# Tuning a nanobody against a copper chaperone

The target is a copper chaperone from Gammaproteobacteria.

Target sequence: MKVQLNVTGMTCNHCISMVNKAIAALQADAKVTADLALQQVSVESRLTAEEIIAALDDAGYPATER

Starting nanobody, numbered sequentially along the chain: QVQLQESGGGLVQTGGSLRLSCKASGRISSISVMAWSRQAPGKQREFVASILWGDGSTYYSGSVKGRFTVSRDNAKETVYLQMNDLKPEDSAVYYCAAVVLTQSGSIYTTETYWGRGTQVTVSS

The predicted pose of the binder on its target:
Amino acid sequence: MKVQLNVTGMTCNHCISMVNKAIAALQADAKVTADLALQQVSVESRLTAEEIIAALDDAGYPATER
Amino acid sequence: QVQLQESGGGLVQTGGSLRLSCKASGRISSISVMAWSRQAPGKQREFVASILWGDGSTYYSGSVKGRFTVSRDNAKETVYLQMNDLKPEDSAVYYCAAVVLTQSGSIYTTETYWGRGTQVTVSS
């Protein structure tokens, strides 16, 4: 399943590592692709958009589905 | 391309301790996160602990927090998992993972490389 998100506050590669950690805590083998210029994230996983957004919000990275 | 070699698994009694090691080799300069995951029979692979390569920040699942410690030898490409107060529910194959962050322009893609795993068995 591929979930595409807008992630405000994602401004550096440290932020990408934090976003990846938040998602990996739910599914360790999830694949994350991030565009820093557009502040967009794509997640290939077994997770729903709701699960991913909740995890990112808890980590301080509010997200909306595109 | 990153290769990972786990070691340190084995059989231990409830309340015991084990220390797992994971040595990374290959193109290690692009590693952003090293992590431990585990998989018990009939269950999905679950996150255990991670350490960020840059600043060394550590993160733990709720089930292992306070009992397990992830650490890194900065002079070596080795990450450790110290497992204390082990319980039968900790029995699993433990996998080391390296998350590589690949950049093309403003696009970053993660790729996760996995070791072959090491069995941990905790007897009652």
């Amino acid at each position: 399943m591929k979930v595409q998100l807008n992630v405000t506050g994602m401004t550096c590669n440290h932020c990408i590592s934090m976003v990846n950690k938040a998602i990996a805590a739910l599914q360790a083998d999830a694949k994350v692709t991030a565009d820093l210029a557009l502040q967009q994230v794509s997640v290939e996983s077994r997770l729903t958009a709701e699960e991913i957004i909740a995890a990112l919000d808890d980590a301080g990275y509010p997200a909306t589905e595109r | 391309q990153v290769q990972l070699q786990e070691s340190g698994g084995g059989l231990v009694q409830t309340g015991g301790s084990l220390r797992l090691s994971c040595k990374a080799s290959g193109r290690i300069s692009s590693i952003s996160v090293m992590a431990w995951s585990r998989q018990a029979p009939g269950k999905q692979r679950e996150f255990v602990a991670s350490i960020l390569w840059g600043d060394g920040s550590t993160y733990y699942s709720g089930s292992v927090k306070g009992r397990f410690t992830v650490s890194r030898d900065n002079a070596k490409e080795t990450v450790y998992l110290q497992m204390n107060d082990l319980k039968p529910e900790d029995s699993a194959v433990y996998y080391c993972a390296a998350v590589v962050l690949t950049q093309s322009g403003s696009i970053y893609t993660t790729e996760t490389y996995w070791g072959r795993g090491t069995q941990v068995t905790v007897s009652s």

All structures and binding outcomes here are computational predictions, and none has been measured.

## CDR3 and CDR2

Problem: The starting nanobody is our first reference. It has no reliably modelled position on the target, so its contacts are unknown. Is I107V, which trims a carbon from a CDR3 side chain, a predicted upgrade or downgrade for binding?

Solution: Neither; it is a sideways move, and the reference stays. The mutant cannot be placed reliably either.

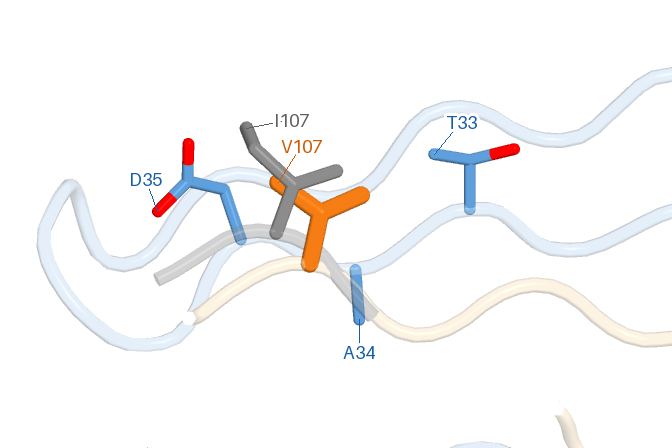
I107V near target T33, A34 and D35, with the old side chain in gray, the new one in orange and target residues in blue. These views use one predicted model apiece and draw its polar contacts as dashes; the description keeps to bonds found in a majority of the models.

Problem: In CDR3, V99F adds an aromatic ring and Y108F removes a hydroxyl. Is the pair neutral for predicted binding?

Solution: No, it's detrimental, and is dropped. With the binding mode still uncertain, contacts cannot explain the loss, and either mutation could be responsible.

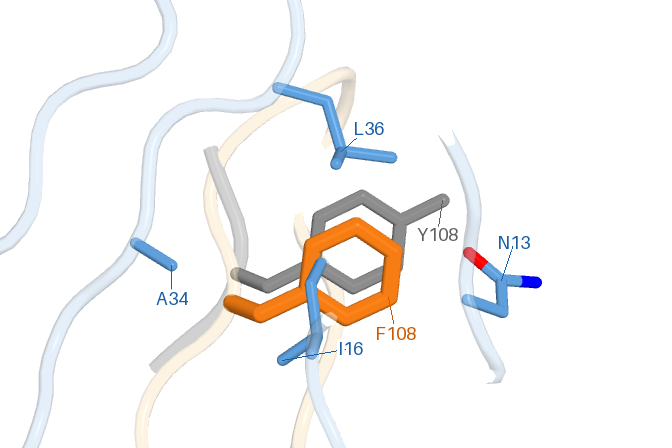
Y108F with target N13, I16, A34 and L36.

Problem: I107D replaces a hydrophobic side chain with a negatively charged one. Is this mutant predicted to bind worse than the reference?

Solution: Yes, worse. There is no dependable model to inspect, but since valine is tolerated, position 107 may prefer a nonpolar residue.

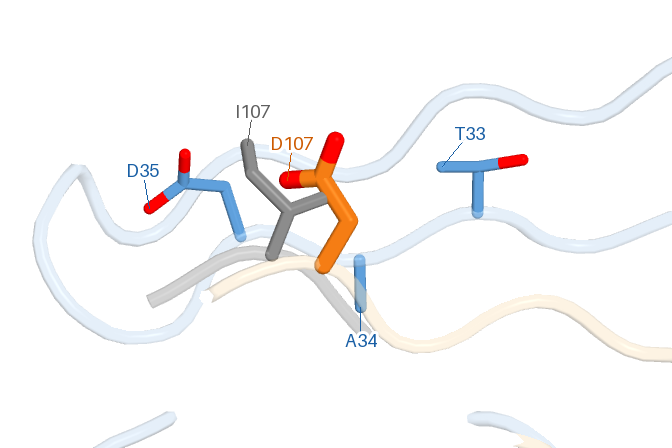
I107D beside target T33, A34 and D35.

Problem: S50R puts a long, positively charged arginine in place of a small CDR2 serine. Is this mutant expected to bind less well than the reference?

Solution: Yes, weaker binding is predicted, so S50 stays. The complex remains too uncertain to say whether size or charge is the trouble.

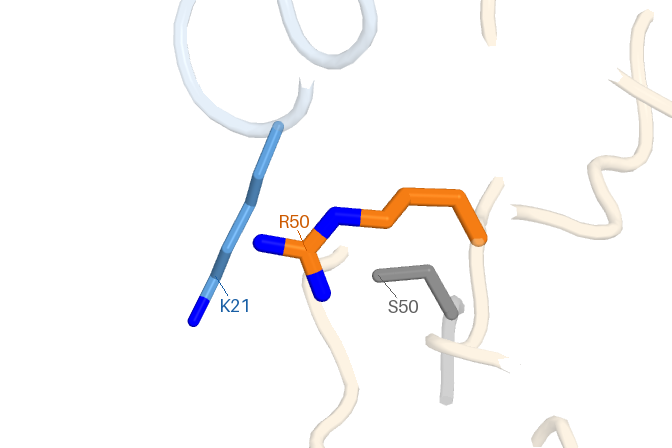
S50R with target K21.

Problem: T112M exchanges a short, polar CDR3 side chain for a flexible, hydrophobic one. Does the prediction make it an upgrade or a downgrade?

Solution: Neither; it comes out about level and is not kept. The nanobody still lacks a clear placement.

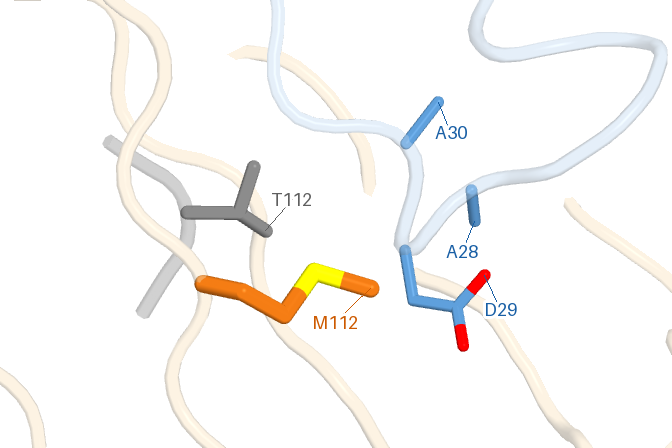
T112M near target A28, D29 and A30.

Problem: S106I and T110F replace two small hydroxyl-bearing residues in CDR3 with larger hydrophobic ones. Is that neutral as far as computed binding goes?

Solution: No, it's detrimental, and both are discarded. No trustworthy contacts emerge to show why.

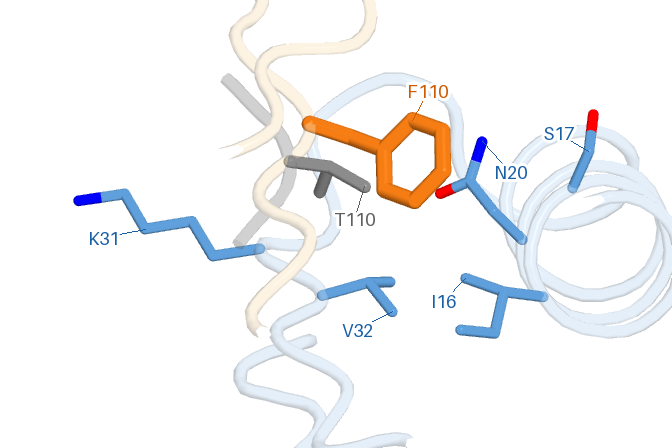
T110F with target I16, S17, N20, K31 and V32.

## CDR1, CDR2 and the target helix

Problem: S32T adds a methyl group to a CDR1 serine whose contacts are unknown. Is the mutant expected to bind worse than the reference?

Solution: No, it's better, and becomes the new reference. The nanobody now has a credible position on the target, so we can read its contacts. T32 itself only grazes K21 on the target helix, which hardly explains the gain. Its branched side chain may help by shaping the loop.

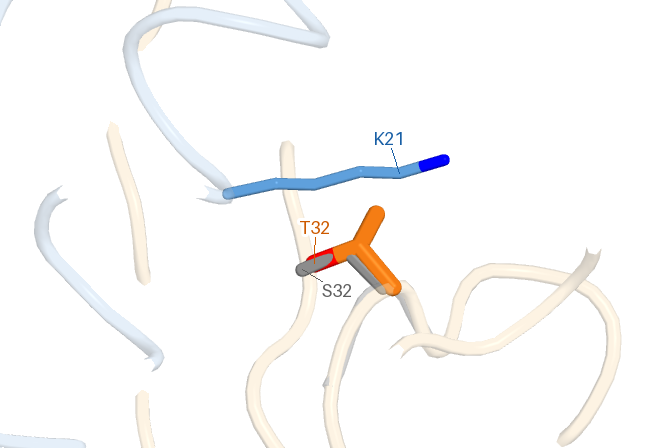
S32T beside target K21, with the old binder laid onto the new pose.

Problem: L52 in CDR2 rests against target K21, and L52G removes its side chain altogether. Is poorer binding to be expected?

Solution: No, comparable binding is predicted, and the reference keeps L52. G52 scarcely reaches target K21, but binder D55 gains a salt bridge to that lysine. Binder S106 and W114 pick up packing on target A37 and A28, respectively, while binder V33 and V99 lose theirs on target A24 and A28. The gains and losses plausibly cancel.

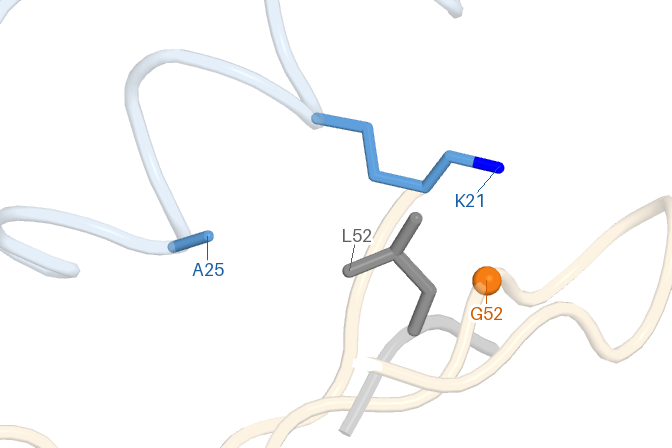
L52G with target K21 and A25.

## The target strand and the helix beside it

Problem: Binder V33 sits against target K21 and A24, while binder T109 skims the target strand at K31, V32 and T33. Is V33I with T109I a predicted upgrade or downgrade?

Solution: A downgrade, so neither is kept. The nanobody loses its well-defined placement. Extra bulk at 33 or a lost hydroxyl at 109 could be the cause, but this mutant cannot separate them.

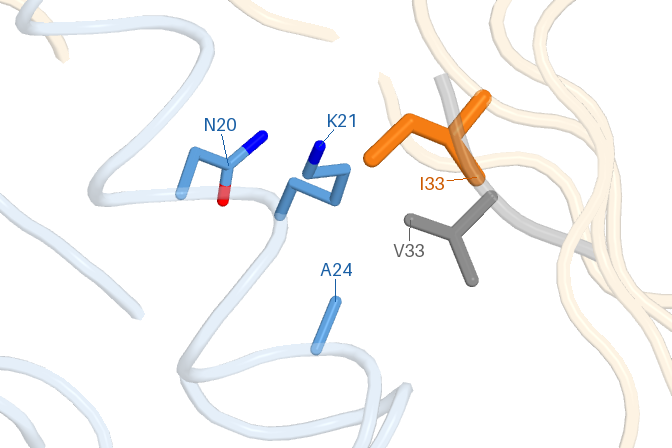
V33I near target N20, K21 and A24.

Problem: Binder T110 packs against target N20 and V32, hydrogen-bonds through its hydroxyl to the backbone of target A30 and V32, and pairs its own backbone with that of V32. Is T110I neutral for predicted binding?

Solution: No, it's strongly detrimental, and T110 stays. The complex can no longer be modelled with confidence. Isoleucine is branched like threonine but has no hydroxyl, so it probably leaves the target's backbone groups without a partner while crowding them.

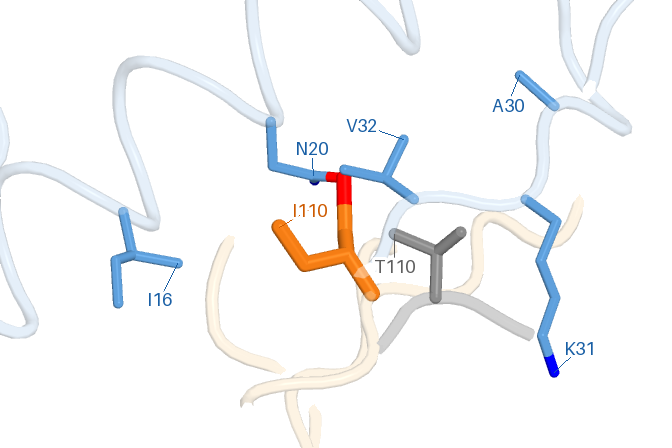
T110I among target I16, N20, A30, K31 and V32.

Problem: Binder Y108 hydrogen-bonds to target N13, leans on target I16 and pairs backbones with target A34. Y108D comes with V33N, which alters the valine lying against target K21 and A24. Is this mutant predicted to bind worse than the reference?

Solution: Yes, far worse, and it is dropped. No reliable binding mode remains. Both mutations replace packing surface with short polar groups, a likely mismatch for the nonpolar parts of the helix, though their separate effects are unknown.

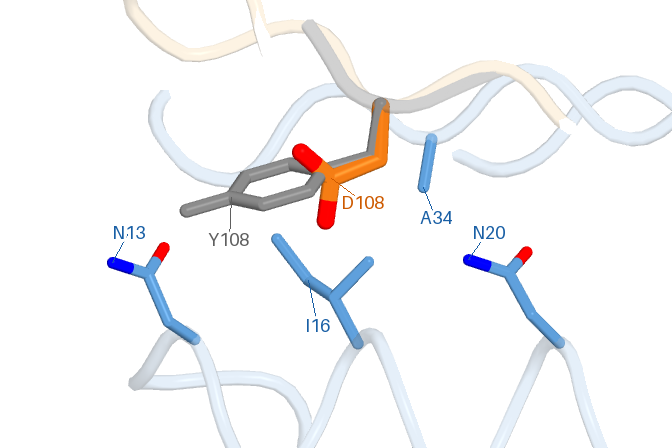
Y108D with target N13, I16, N20 and A34.

## The helix face around target K21

Problem: Binder T32 makes only glancing contact with target K21. Is T32N, which introduces an amide, expected to weaken binding?

Solution: No; better binding is predicted, and this mutant becomes the reference. N32 hydrogen-bonds to target S17 and N20 and packs against S17. An amide can both donate and accept hydrogen bonds, which probably suits this polar patch.

Other contacts shift too. Binder L52, L101 and S106 gain packing on target S17, I16 and A37, respectively, while binder V33, V99 and T110 lose it on target A24, A28 and N20.

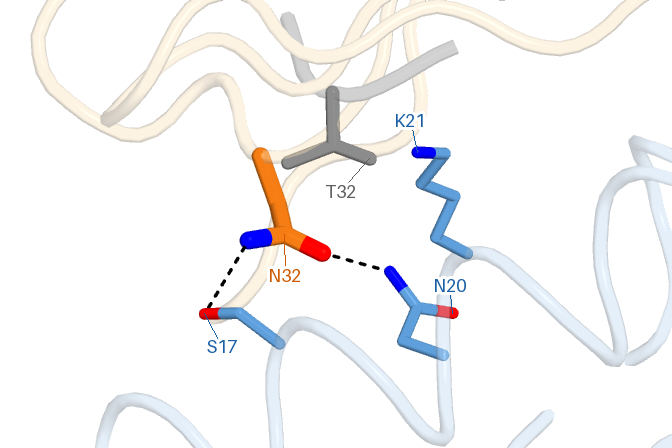
T32N beside target S17, N20 and K21.

Problem: N32V replaces the amide bonded to target S17 and N20 with a nonpolar branch. For predicted binding, is it an upgrade or a downgrade?

Solution: A downgrade, so N32 stays. V32 lies against target K21, but the bonds to target S17 and N20 are gone, as is one from binder S57 to target K21. Packing also rearranges elsewhere. The result supports the idea that hydrogen bonding matters more at 32 than hydrophobic contact.

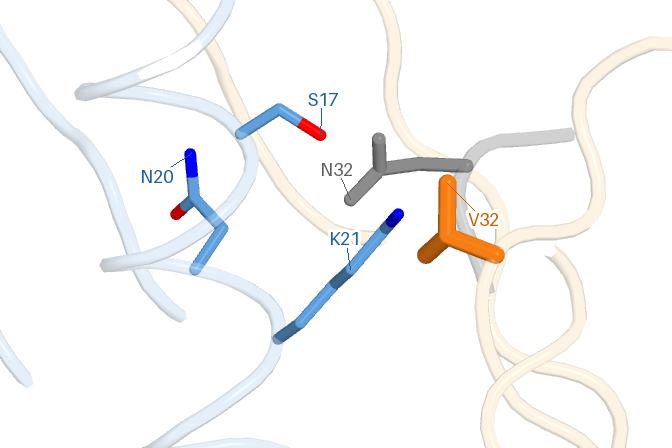
N32V with target S17, N20 and K21.

Problem: Binder L52 packs against target S17 and K21, and L101 in CDR3 against target I16. Is combining L52G with L101I neutral for computed binding?

Solution: No, it's beneficial, and both mutations enter the reference. I101 rests on target N20. G52 only brushes target K21, and binder D55 again forms a salt bridge with it, suggesting that removing the leucine makes room for the charged pair. Binder N32 and V33 lose packing on target S17 and K21, respectively.

L52G alone is neutral in the earlier reference, but that design has T32. The gain could therefore come from L101I, from G52 in its new setting, or from both.

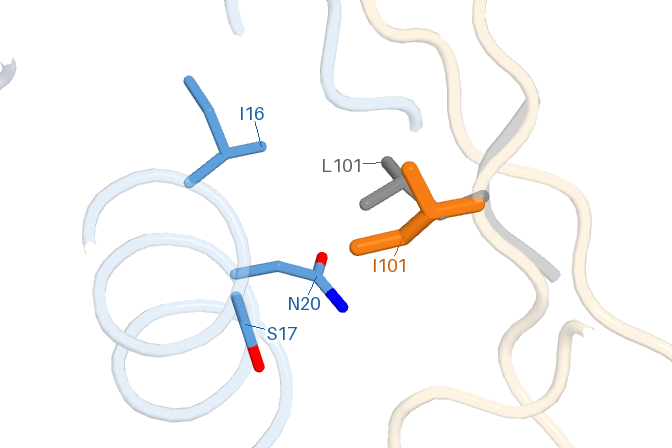
L101I near target I16, S17 and N20.

## The target loop at A28 and its flanks

Problem: Binder T112 hydrogen-bonds to the backbone of target A28 and packs against target A28 and D29. T112S removes one methyl group. Is the mutant predicted to bind worse than the reference?

Solution: Yes, far worse, and T112 stays. Serine keeps the hydrogen bond but loses the packing, so the methyl appears to matter, perhaps also by holding the hydroxyl in place. The neutral T112M result is compatible with this: methionine retains nonpolar bulk, and that design has no settled interface to lose.

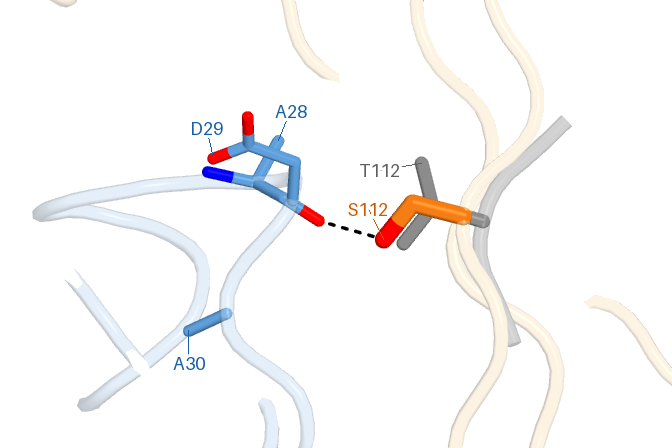
T112S with target A28, D29 and A30.

Problem: Binder V33 now only grazes target N20, K21 and A24, while binder T109 rests on target K31. Is weaker binding expected from V33I and T109I in this setting?

Solution: Yes, much weaker binding is predicted, and the pair is dropped. I33 packs against target K21, whereas I109 gives up target K31 and makes only faint contact with target V32 and T33. Disturbed strand pairing or crowding at the helix may contribute, but these modest shifts do not fully explain so large a loss.

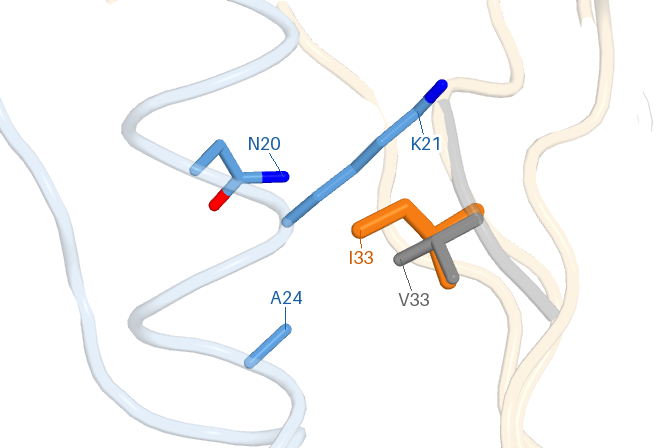
V33I beside target N20, K21 and A24.

## The whole interface

The best design carries S32N (by way of threonine), L52G and L101I. It is predicted to bind far better than the starting nanobody, with moderate confidence in the modelled interface.

Final sequence: QVQLQESGGGLVQTGGSLRLSCKASGRISSINVMAWSRQAPGKQREFVASIGWGDGSTYYSGSVKGRFTVSRDNAKETVYLQMNDLKPEDSAVYYCAAVVITQSGSIYTTETYWGRGTQVTVSS

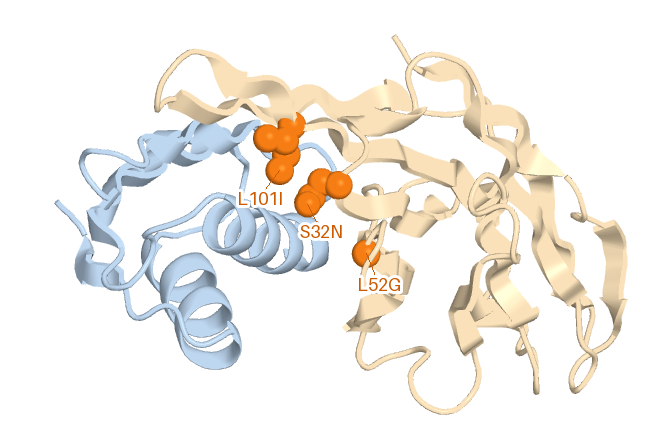
The final complex, with the target in pale blue, the binder in pale orange and side chains that differ from the start as orange spheres.

The predictions favor a CDR3 that runs along the target strand, with binder S106, Y108 and T110 pairing backbones with target L36, A34 and V32. Tyrosine at 108 also reaches target N13 and I16, and position 107 seems to prefer a nonpolar side chain. Threonine suits 110 and 112, where it offers both packing and a hydroxyl for the target backbone.

Along the helix, they favor an amide at binder 32 for target S17 and N20. They also favor glycine at 52 together with isoleucine at 101, a combination in which acidic binder D55 meets target K21. Binder aromatics complete the modelled interface, F47 and Y59 on target A25 and W114 on target A28 and D29, though no mutant tests them.

The predictions argue most clearly against isoleucine at binder 110 and serine at 112, and also against valine at 32, arginine at 50 and aspartate at 107. The pairs V33I/T109I, V33N/Y108D, V99F/Y108F and S106I/T110F are disfavored as well. In these models, the target rewards well-placed hydrogen bonds backed by close packing more than it rewards added hydrophobic bulk.